Designing an antibody Fv against archaeal ribosomal protein uL15/eL18

The target was a large ribosomal subunit protein uL15/eL18 domain-containing protein from Archaea.

Target sequence: MISQTLIKQREKRKTNPALVEIIEFARKKELLELAKRLSGPTRKQTKINVGEIDRLKEKNILVIGKVLGEGEIEHKINISALSFSKQAKEKLKKAGCEIRTIKEEIEKNHKLEGVKII

Starting Fv, numbered sequentially along its heavy (H:) and light (L:) chains: VH: QVHLVQSGSELKKPGASVKVSCKASGYTFTDYRMKWVRQAPGQGLEWMGWITAGIGVTAYAQGFTGRFVFSLDTSVDTAFLEISSLKTEDTGIYYCATRFEVLPESDDDLVIYRPVWGRGTLVTVSS VL: QSVLTQPPSASGTPGQSVNISCSGSSSNIGKNSVYWYQQLPGTAPKLLIYRNNERPSGVPDRFSGSKSDTSASLAISGLRSEDEADYYCATSDNSTDLDLFGGGTKLTVL

Backbone model:
Amino acid sequence: MISQTLIKQREKRKTNPALVEIIEFARKKELLELAKRLSGPTRKQTKINVGEIDRLKEKNILVIGKVLGEGEIEHKINISALSFSKQAKEKLKKAGCEIRTIKEEIEKNHKLEGVKII
Amino acid sequence: QVHLVQSGSELKKPGASVKVSCKASGYTFTDYRMKWVRQAPGQGLEWMGWITAGIGVTAYAQGFTGRFVFSLDTSVDTAFLEISSLKTEDTGIYYCATRFEVLPESDDDLVIYRPVWGRGTLVTVSS
Amino acid sequence: QSVLTQPPSASGTPGQSVNISCSGSSSNIGKNSVYWYQQLPGTAPKLLIYRNNERPSGVPDRFSGSKSDTSASLAISGLRSEDEADYYCATSDNSTDLDLFGGGTKLTVL
Repeated sequence: MISQTLIKQREKRKTNPALVEIIEFARKKELLELAKRLSGPTRKQTKINVGEIDRLKEKNILVIGKVLGEGEIEHKINISALSFSKQAKEKLKKAGCEIRTIKEEIEKNHKLEGVKII
Repeated sequence: QVHLVQSGSELKKPGASVKVSCKASGYTFTDYRMKWVRQAPGQGLEWMGWITAGIGVTAYAQGFTGRFVFSLDTSVDTAFLEISSLKTEDTGIYYCATRFEVLPESDDDLVIYRPVWGRGTLVTVSS
Repeated sequence: QSVLTQPPSASGTPGQSVNISCSGSSSNIGKNSVYWYQQLPGTAPKLLIYRNNERPSGVPDRFSGSKSDTSASLAISGLRSEDEADYYCATSDNSTDLDLFGGGTKLTVL
């Protein structure tokens, strides 16, 4: 069972208003597992390079954390994250990738069907 | 089977133009980048640059930013290299290359990408 | 300007081992996968090694690749006369978002 109360308590401890907004949006859309993971410790958020993403079989990816620009990505994927480095964004765009915020991804795909969360 | 089929040899005079084709099959053309390589006679391999199929974004290596143009026709999964104002030093073999995804047998394994090359198109520029 | 540096030539006798080096930088070999190609006289290049040390199906295990820091190496053990060819390293460069070839190494089997 995922506790809405626990998520709300964690949310109050966060100092980043943009992160709090995303957690609240996920809760309102009944994506409680995502909201729980977003509300976790910030230092445990994912940091992943485009070169690592390039090697994943999944083509629809949501990153709870930051996407960095090391390595190469040479194929099209759909990707959302909390943030992207400038180099990561440039490489993803040049590969023809669809880049979204997590909020935009939820708006397009309300149940996150077929989305790998990492 | 992934295949890249290139157009046949070309014999041209200086000042003319040539358009080399590279027809792709066996994979989703618009999901991957097409790369071009030149090899002048007796010389090494040179990356000329790439074009992202589907969106047409290009990058050209130094020395290839002028008379060399990459283009696409996605209705027939074909990439093109056009060389204008041909010079005798443009003589060489021109390759297209891409990579494709080979899915692993285990869900825990990473995707394997393998380069695939066309056989090359000889362009001869001679007076 | 990014460059991959290979020795212009290498040689060995049948049965010996040879290493071909490829030196780059932190923006290319240091961050990205290295590929090795064999080009026999009068033929198109053939992939020998991808992802630093992986062999495609049909490439004998006497060909091996390695990478350390900003350098890569192709090792060929048990040299055979048919190994006489040009060998190229290749990688991507993060500073330009373009690919690079080394200048090539002509291997002679004596």

All structures and binding effects described here were computed, and none was measured.

Step 1. The swaps L:N32E and L:S92Y changed light-chain residues that only grazed the target (whose residues carry no prefix): L:N32 at G71 and E72, and L:S92 at E72 and E74. The variant was predicted to bind better than the start and became the baseline. L:Y92, in CDR-L3, lay against G71 and E72 and hydrogen-bonded to K91, while L:E32 stayed marginal. H:R33 and L:N94 also gained hydrogen bonds to the target backbone. The larger ring plausibly filled space that serine could not, although neither swap was tested alone.

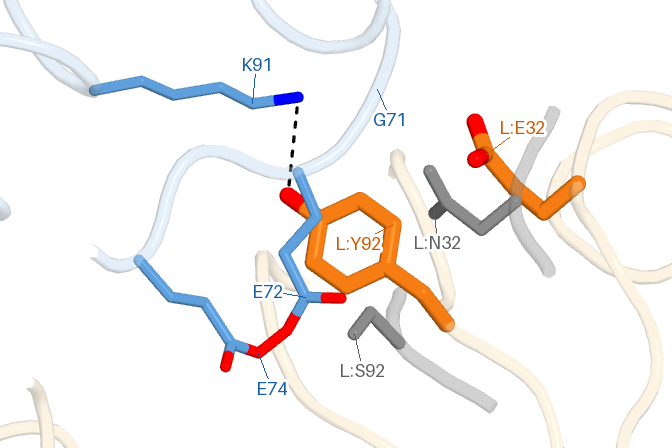
L:S92Y and L:N32E beside target G71, E72, E74 and K91, with old side chains in gray, new ones in orange and target residues in blue. Throughout, dashed lines are the polar contacts of just the one model drawn; the text counts only contacts that most of the models share.

Step 2. In CDR-H3, H:D107E lengthened an acid that skimmed K57, and H:L110N replaced a leucine resting on R55. The pair was predicted to be harmless but brought no gain, so the baseline stayed. Both new residues kept the old contacts, suggesting that H:110 did not strictly need a hydrophobic side chain.

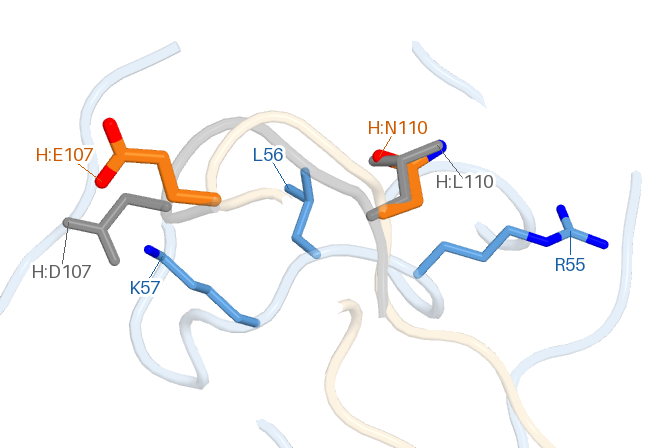
H:L110N and H:D107E with target R55, L56 and K57.

Step 3. H:V57E altered a CDR-H2 valine lying against K94, and H:L110T altered the leucine on R55. The modelled interface deteriorated, and both swaps were dropped. Each new side chain still leaned on its partner, but H:E57 formed no salt bridge with K94. A carboxylate that sheds water without pairing its charge can be costly, though the contacts did not clearly explain this result.

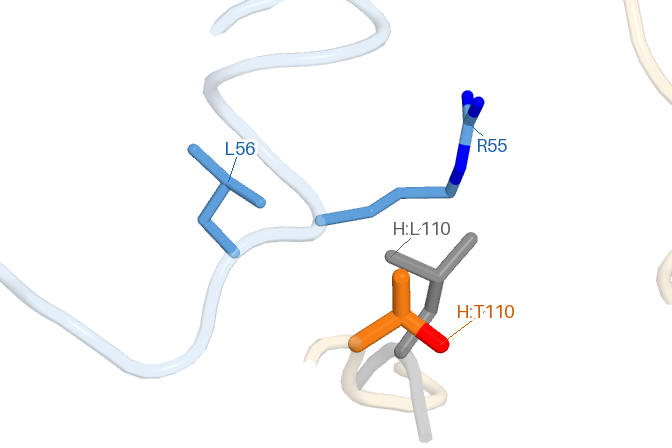
H:L110T next to target R55 and L56.

Step 4. H:L110V, at the R55 contact, came with H:Y113L. This CDR-H3 tyrosine sat against D54 and hydrogen-bonded to its backbone and to H75. The variant was predicted to bind worse and was set aside. H:V110 still met R55, but H:L113 rested on E74 without the tyrosine's hydrogen bonds, and H:R99 lost its links to D54 and H75. New salt bridges to E72 apparently could not make up for that disrupted polar network.

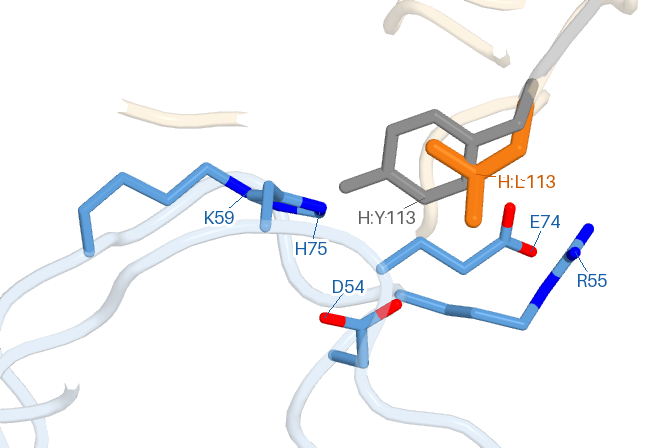
H:Y113L among target D54, R55, K59, E74 and H75.

Step 5. H:Y32E and H:R33D put acids into CDR-H1, where H:Y32 touched H75 and H:R33 lay along E74, sharing a main-chain hydrogen bond with it. The pair was predicted to be very harmful and was rejected. No reliable binding arrangement emerged, so new contacts could not be read. Repulsion was a reasonable suspect, since the loop became much more negative near E72 and E74.

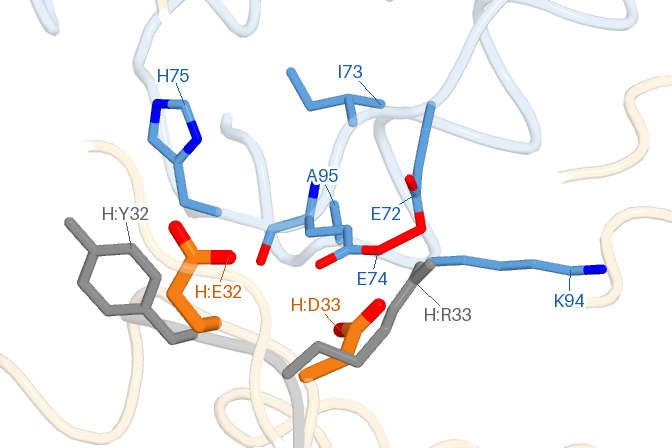
H:R33D and H:Y32E laid onto the baseline pose, near target E72, E74, H75 and K94.

Step 6. H:R99N removed a CDR-H3 arginine that formed salt bridges with D54 and E74 and a hydrogen bond with H75. Alongside it, L:R51Y removed a positive charge close to R55. Predicted binding was far worse, and the baseline was retained. The Fv could not be placed with confidence. Any relief of repulsion at R55 was probably outweighed by losing the arginine between the target's acids.

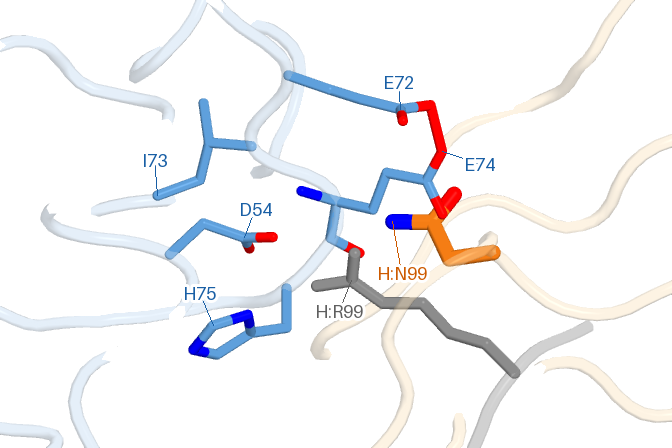
H:R99N superimposed on the baseline pose, with target D54, E72, E74 and H75.

Step 7. H:R33Y exchanged the arginine on E74 for an aromatic ring, while H:V57L enlarged the valine on K94. The modelled interface deteriorated sharply, leaving no trustworthy pose, and neither swap was kept. Unlike step 5, this added no acid, hinting that losing the arginine was itself costly, although the leucine may have contributed.

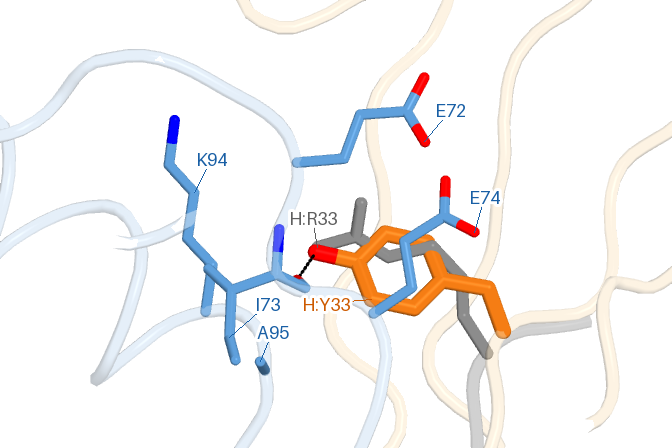
H:R33Y with target E72, I73, E74, K94 and A95.

Step 8. H:T52N changed a CDR-H2 threonine that touched K94 and A95 and hydrogen-bonded to the K94 backbone. H:I112N changed a CDR-H3 residue with no consistent target contact. Together they were predicted to be helpful, and both entered the baseline. H:N52 bonded to the E74 backbone, H:N112 bonded to R55, and H:R33 gained a salt bridge with E72, while H:D31 let go of K76. Amides can both donate and accept hydrogen bonds, which likely suited this polar surface.

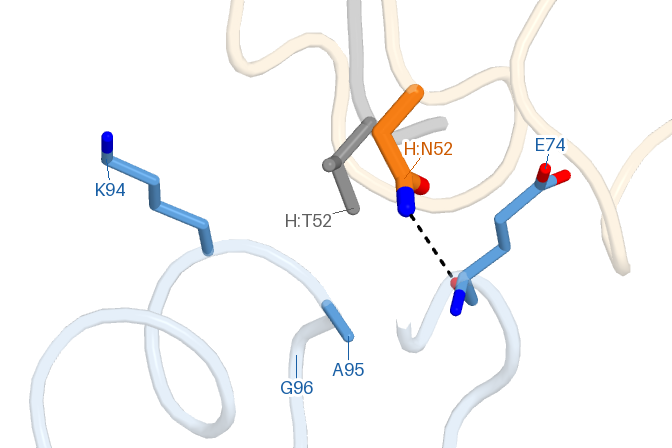
H:T52N near target E74, K94, A95 and G96.

Step 9. H:K35N took away a CDR-H1 lysine salt-bridged to E72 and E74, and H:N52L took away the amide bonded to the E74 backbone. This variant was predicted to bind far worse and was discarded. Its placement was too uncertain to inspect, but lost polar pairing seemed likely: asparagine cannot balance the acids' charge, and a leucine side chain cannot hydrogen-bond.

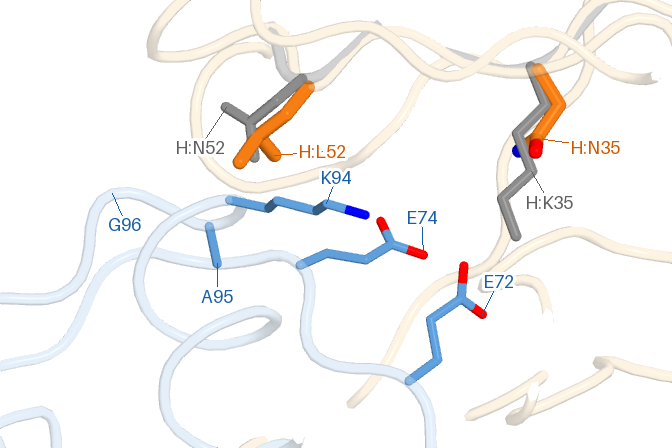
H:N52L and H:K35N laid onto the baseline pose, beside target E72, E74, K94 and A95.

Step 10. H:N52K revisited the E74 backbone contact, together with L:N94H in CDR-L3. L:N94 rested on E70 and hydrogen-bonded with G71, Q87 and K91. Predicted binding was essentially unchanged, so the baseline stood. H:K52 preserved the bond to E74 and settled against E74 and A95. L:H94 lost the G71 bond but still met E70, Q87 and K91. Retaining most of the polar contacts may explain the tolerance.

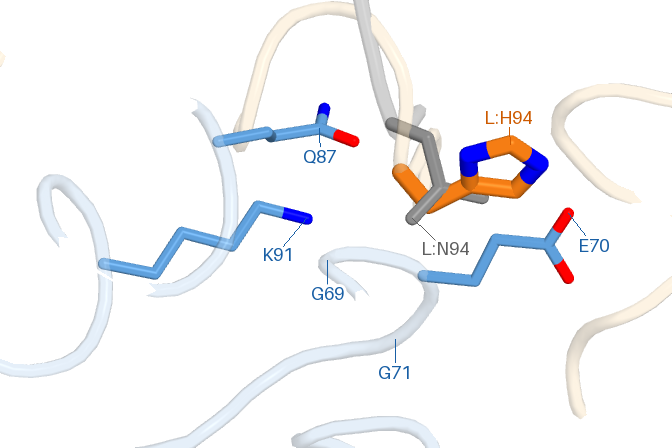
L:N94H with target E70, G71, Q87 and K91.

Step 11. H:D31S and L:D99W each replaced an aspartate, the former salt-bridged to K59 and the latter close to the like charge of E72. The modelled interface improved, and the pair was carried forward as the new baseline. H:S31 only brushed E74 and H75, whereas L:W99, in CDR-L3, lay against E72 and hydrogen-bonded to it. Exchanging a repelling acid for a broad ring with an NH donor probably outweighed the lost salt bridge, though reduced negative charge at H:31 could also have helped.

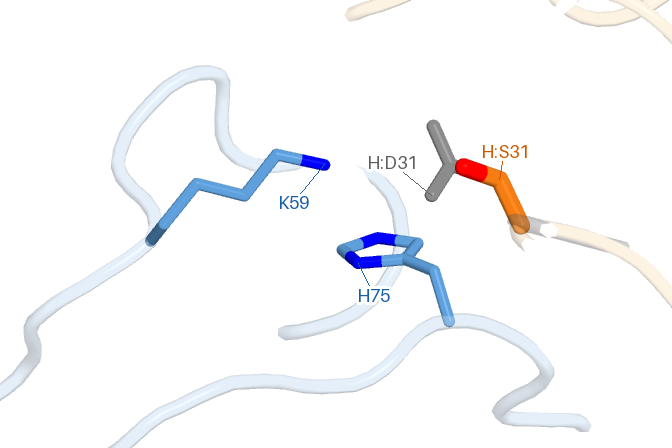
H:D31S beside target K59 and H75.

Step 12. H:R33G removed the side chain that paired with E72 and lay along E74. H:Y113K replaced the ring that sat on D54 and R55 and bonded to D54 and H75. The combination was predicted to be severely harmful and was abandoned. No dependable complex was obtained. Both positions had figured in earlier setbacks, so either loss could have been responsible, and glycine may also have loosened CDR-H1.

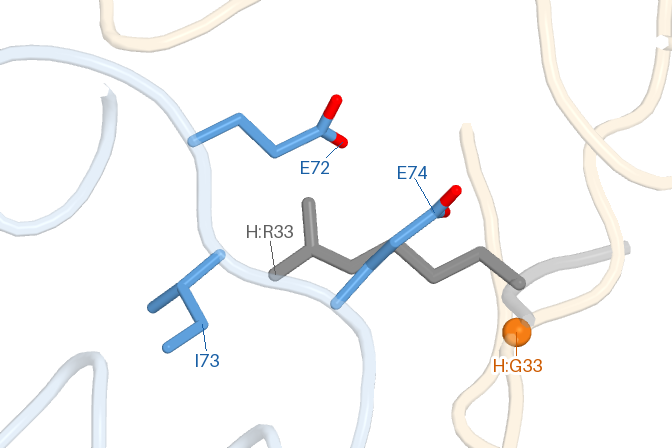
H:R33G with target E72, I73 and E74.

Step 13. H:Y32F trimmed the hydroxyl from a residue that scarcely reached E74, and L:N94R replaced the asparagine engaging E70, G71, Q87 and K91. The design was predicted to bind much worse and was not adopted. H:F32 rested on H75. L:R94 touched G71 and formed a salt bridge with E70, but the asparagine's hydrogen bonds vanished, as did the bridges from L:K31 to E70 and H:K35 to E72. The arginine seemingly displaced an existing partner of E70 at the expense of the surrounding network.

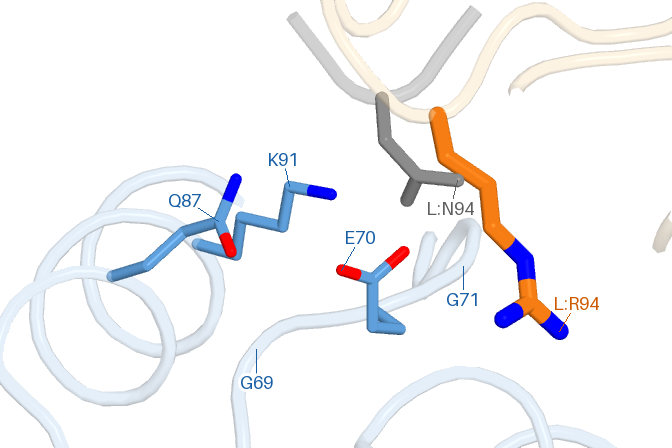
L:N94R near target E70, G71, Q87 and K91.

Step 14. H:V111P changed a CDR-H3 valine that touched R55 and K57 and hydrogen-bonded to R55 through its main chain. L:W99M changed the tryptophan on E72. These swaps were predicted to be harmful, leaving the baseline in place. H:P111 still touched R55 but without hydrogen bonds, H:N112 lost its R55 bond too, and L:M99 hardly reached E72. Missing donors were a plausible cause, as proline lacks a backbone NH and methionine lacks the indole NH.

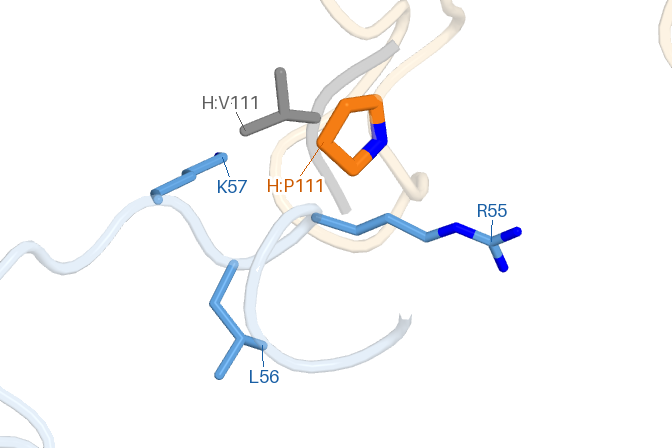
H:V111P alongside target R55, L56 and K57.

Step 15. H:N52T and L:E32N restored starting residues. In the baseline, H:N52 bonded to the backbones of E74 and K94, and L:E32 to that of G71. Predicted binding became far worse, with no convincing pose, and the reversions were rejected. Losing those bonds may have mattered, but the contacts did not explain so large a drop, given that the starting design had docked with both original residues. Their effect perhaps depended on the swaps made since.

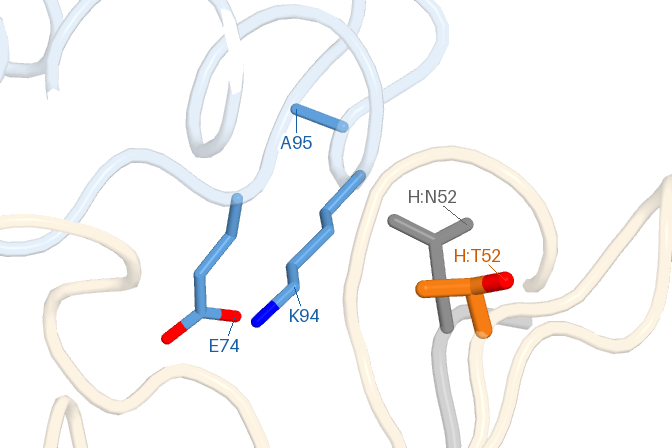
H:N52T superimposed on the baseline pose, with target E74, K94 and A95.

Step 16. H:R99L put a hydrophobic residue in place of the arginine bridging D54 and E74, and H:L110I reshaped the leucine on R55. The modelled interface deteriorated greatly, so neither was retained. The Fv shifted, H:L99 found no stable partner, and H:I110 only grazed R55. Neighbouring H:V111, H:N112 and H:Y113 also lost contacts. Taken with step 6, this suggested that H:R99 held CDR-H3 in position on the target.

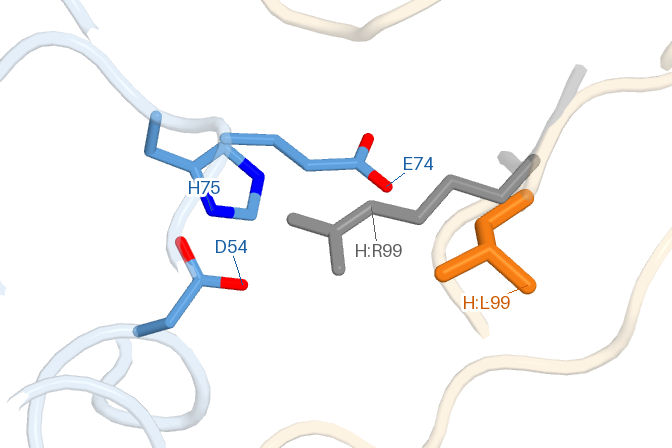
H:R99L with target D54, E74 and H75.

Step 17. H:R33E reversed the charge facing E72 and E74, while H:L110P placed proline at the R55 contact. The pair was predicted to be highly harmful, and the baseline held. No credible docking remained to examine. Repulsion between acids was a likely cause, consistent with every other variant lacking H:R33 faring badly, though proline might also have distorted CDR-H3.

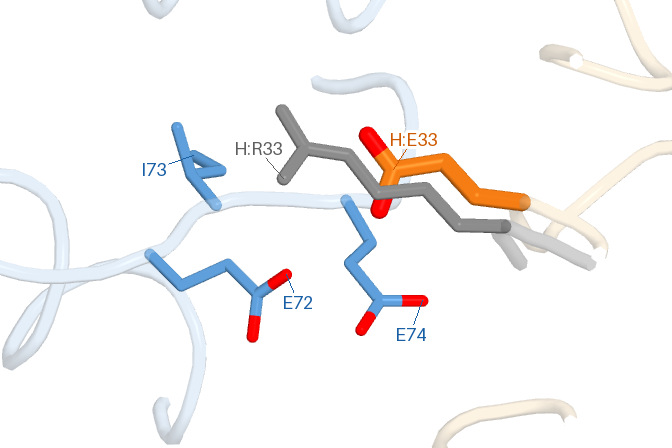
H:R33E laid onto the baseline pose, near target E72, I73 and E74.

The best design overall came from step 11 and carried H:D31S, H:T52N, H:I112N, L:N32E, L:S92Y and L:D99W. It was predicted to bind far better than the start, with a confidently modelled interface.

Final sequence: VH: QVHLVQSGSELKKPGASVKVSCKASGYTFTSYRMKWVRQAPGQGLEWMGWINAGIGVTAYAQGFTGRFVFSLDTSVDTAFLEISSLKTEDTGIYYCATRFEVLPESDDDLVNYRPVWGRGTLVTVSS VL: QSVLTQPPSASGTPGQSVNISCSGSSSNIGKESVYWYQQLPGTAPKLLIYRNNERPSGVPDRFSGSKSDTSASLAISGLRSEDEADYYCATYDNSTDLWLFGGGTKLTVL

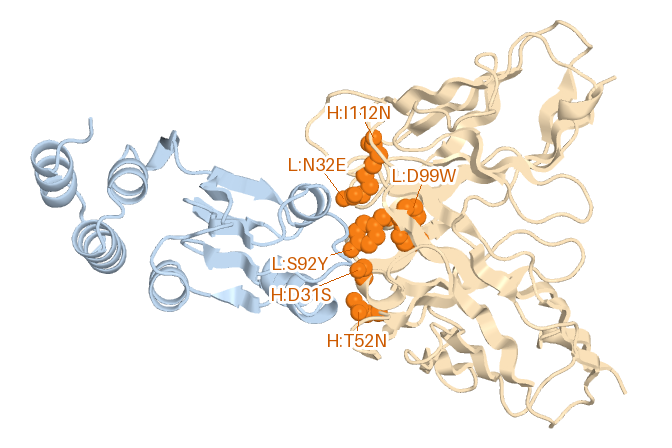
The whole final complex, with the target in pale blue, the binder in pale orange and side chains that differ from the start as orange spheres.

For this target, the predictions favored positive side chains facing the acidic patch of D54, E72 and E74, supplied by H:R33, H:K35 and H:R99. Every variant lacking one of them fared far worse, though always alongside another swap. Around that core, they favored aromatic residues that also hydrogen-bond: H:Y113 at D54 and H75, L:Y92 at G71, E72 and K91, and L:W99 at E72.

The preferred rim was largely polar, with a donor such as asparagine or lysine at H:52, asparagine at H:112, asparagine or histidine at L:94, and glutamate at L:32. The main chain of H:V111 bonded to R55. L:K31 paired with E70 and L:D97 with K94, while H:W50, H:I55 and H:V57 covered K94 and G96, although of these only H:V57 was varied.

The predictions argued against acids facing E72 and E74, purely hydrophobic replacements for hydrogen-bonding residues, and proline in the CDR-H3 stretch along R55. They also gave no support to adding a charge merely because an opposite one lay nearby, as with H:V57E and L:N94R, whose target neighbours already had partners.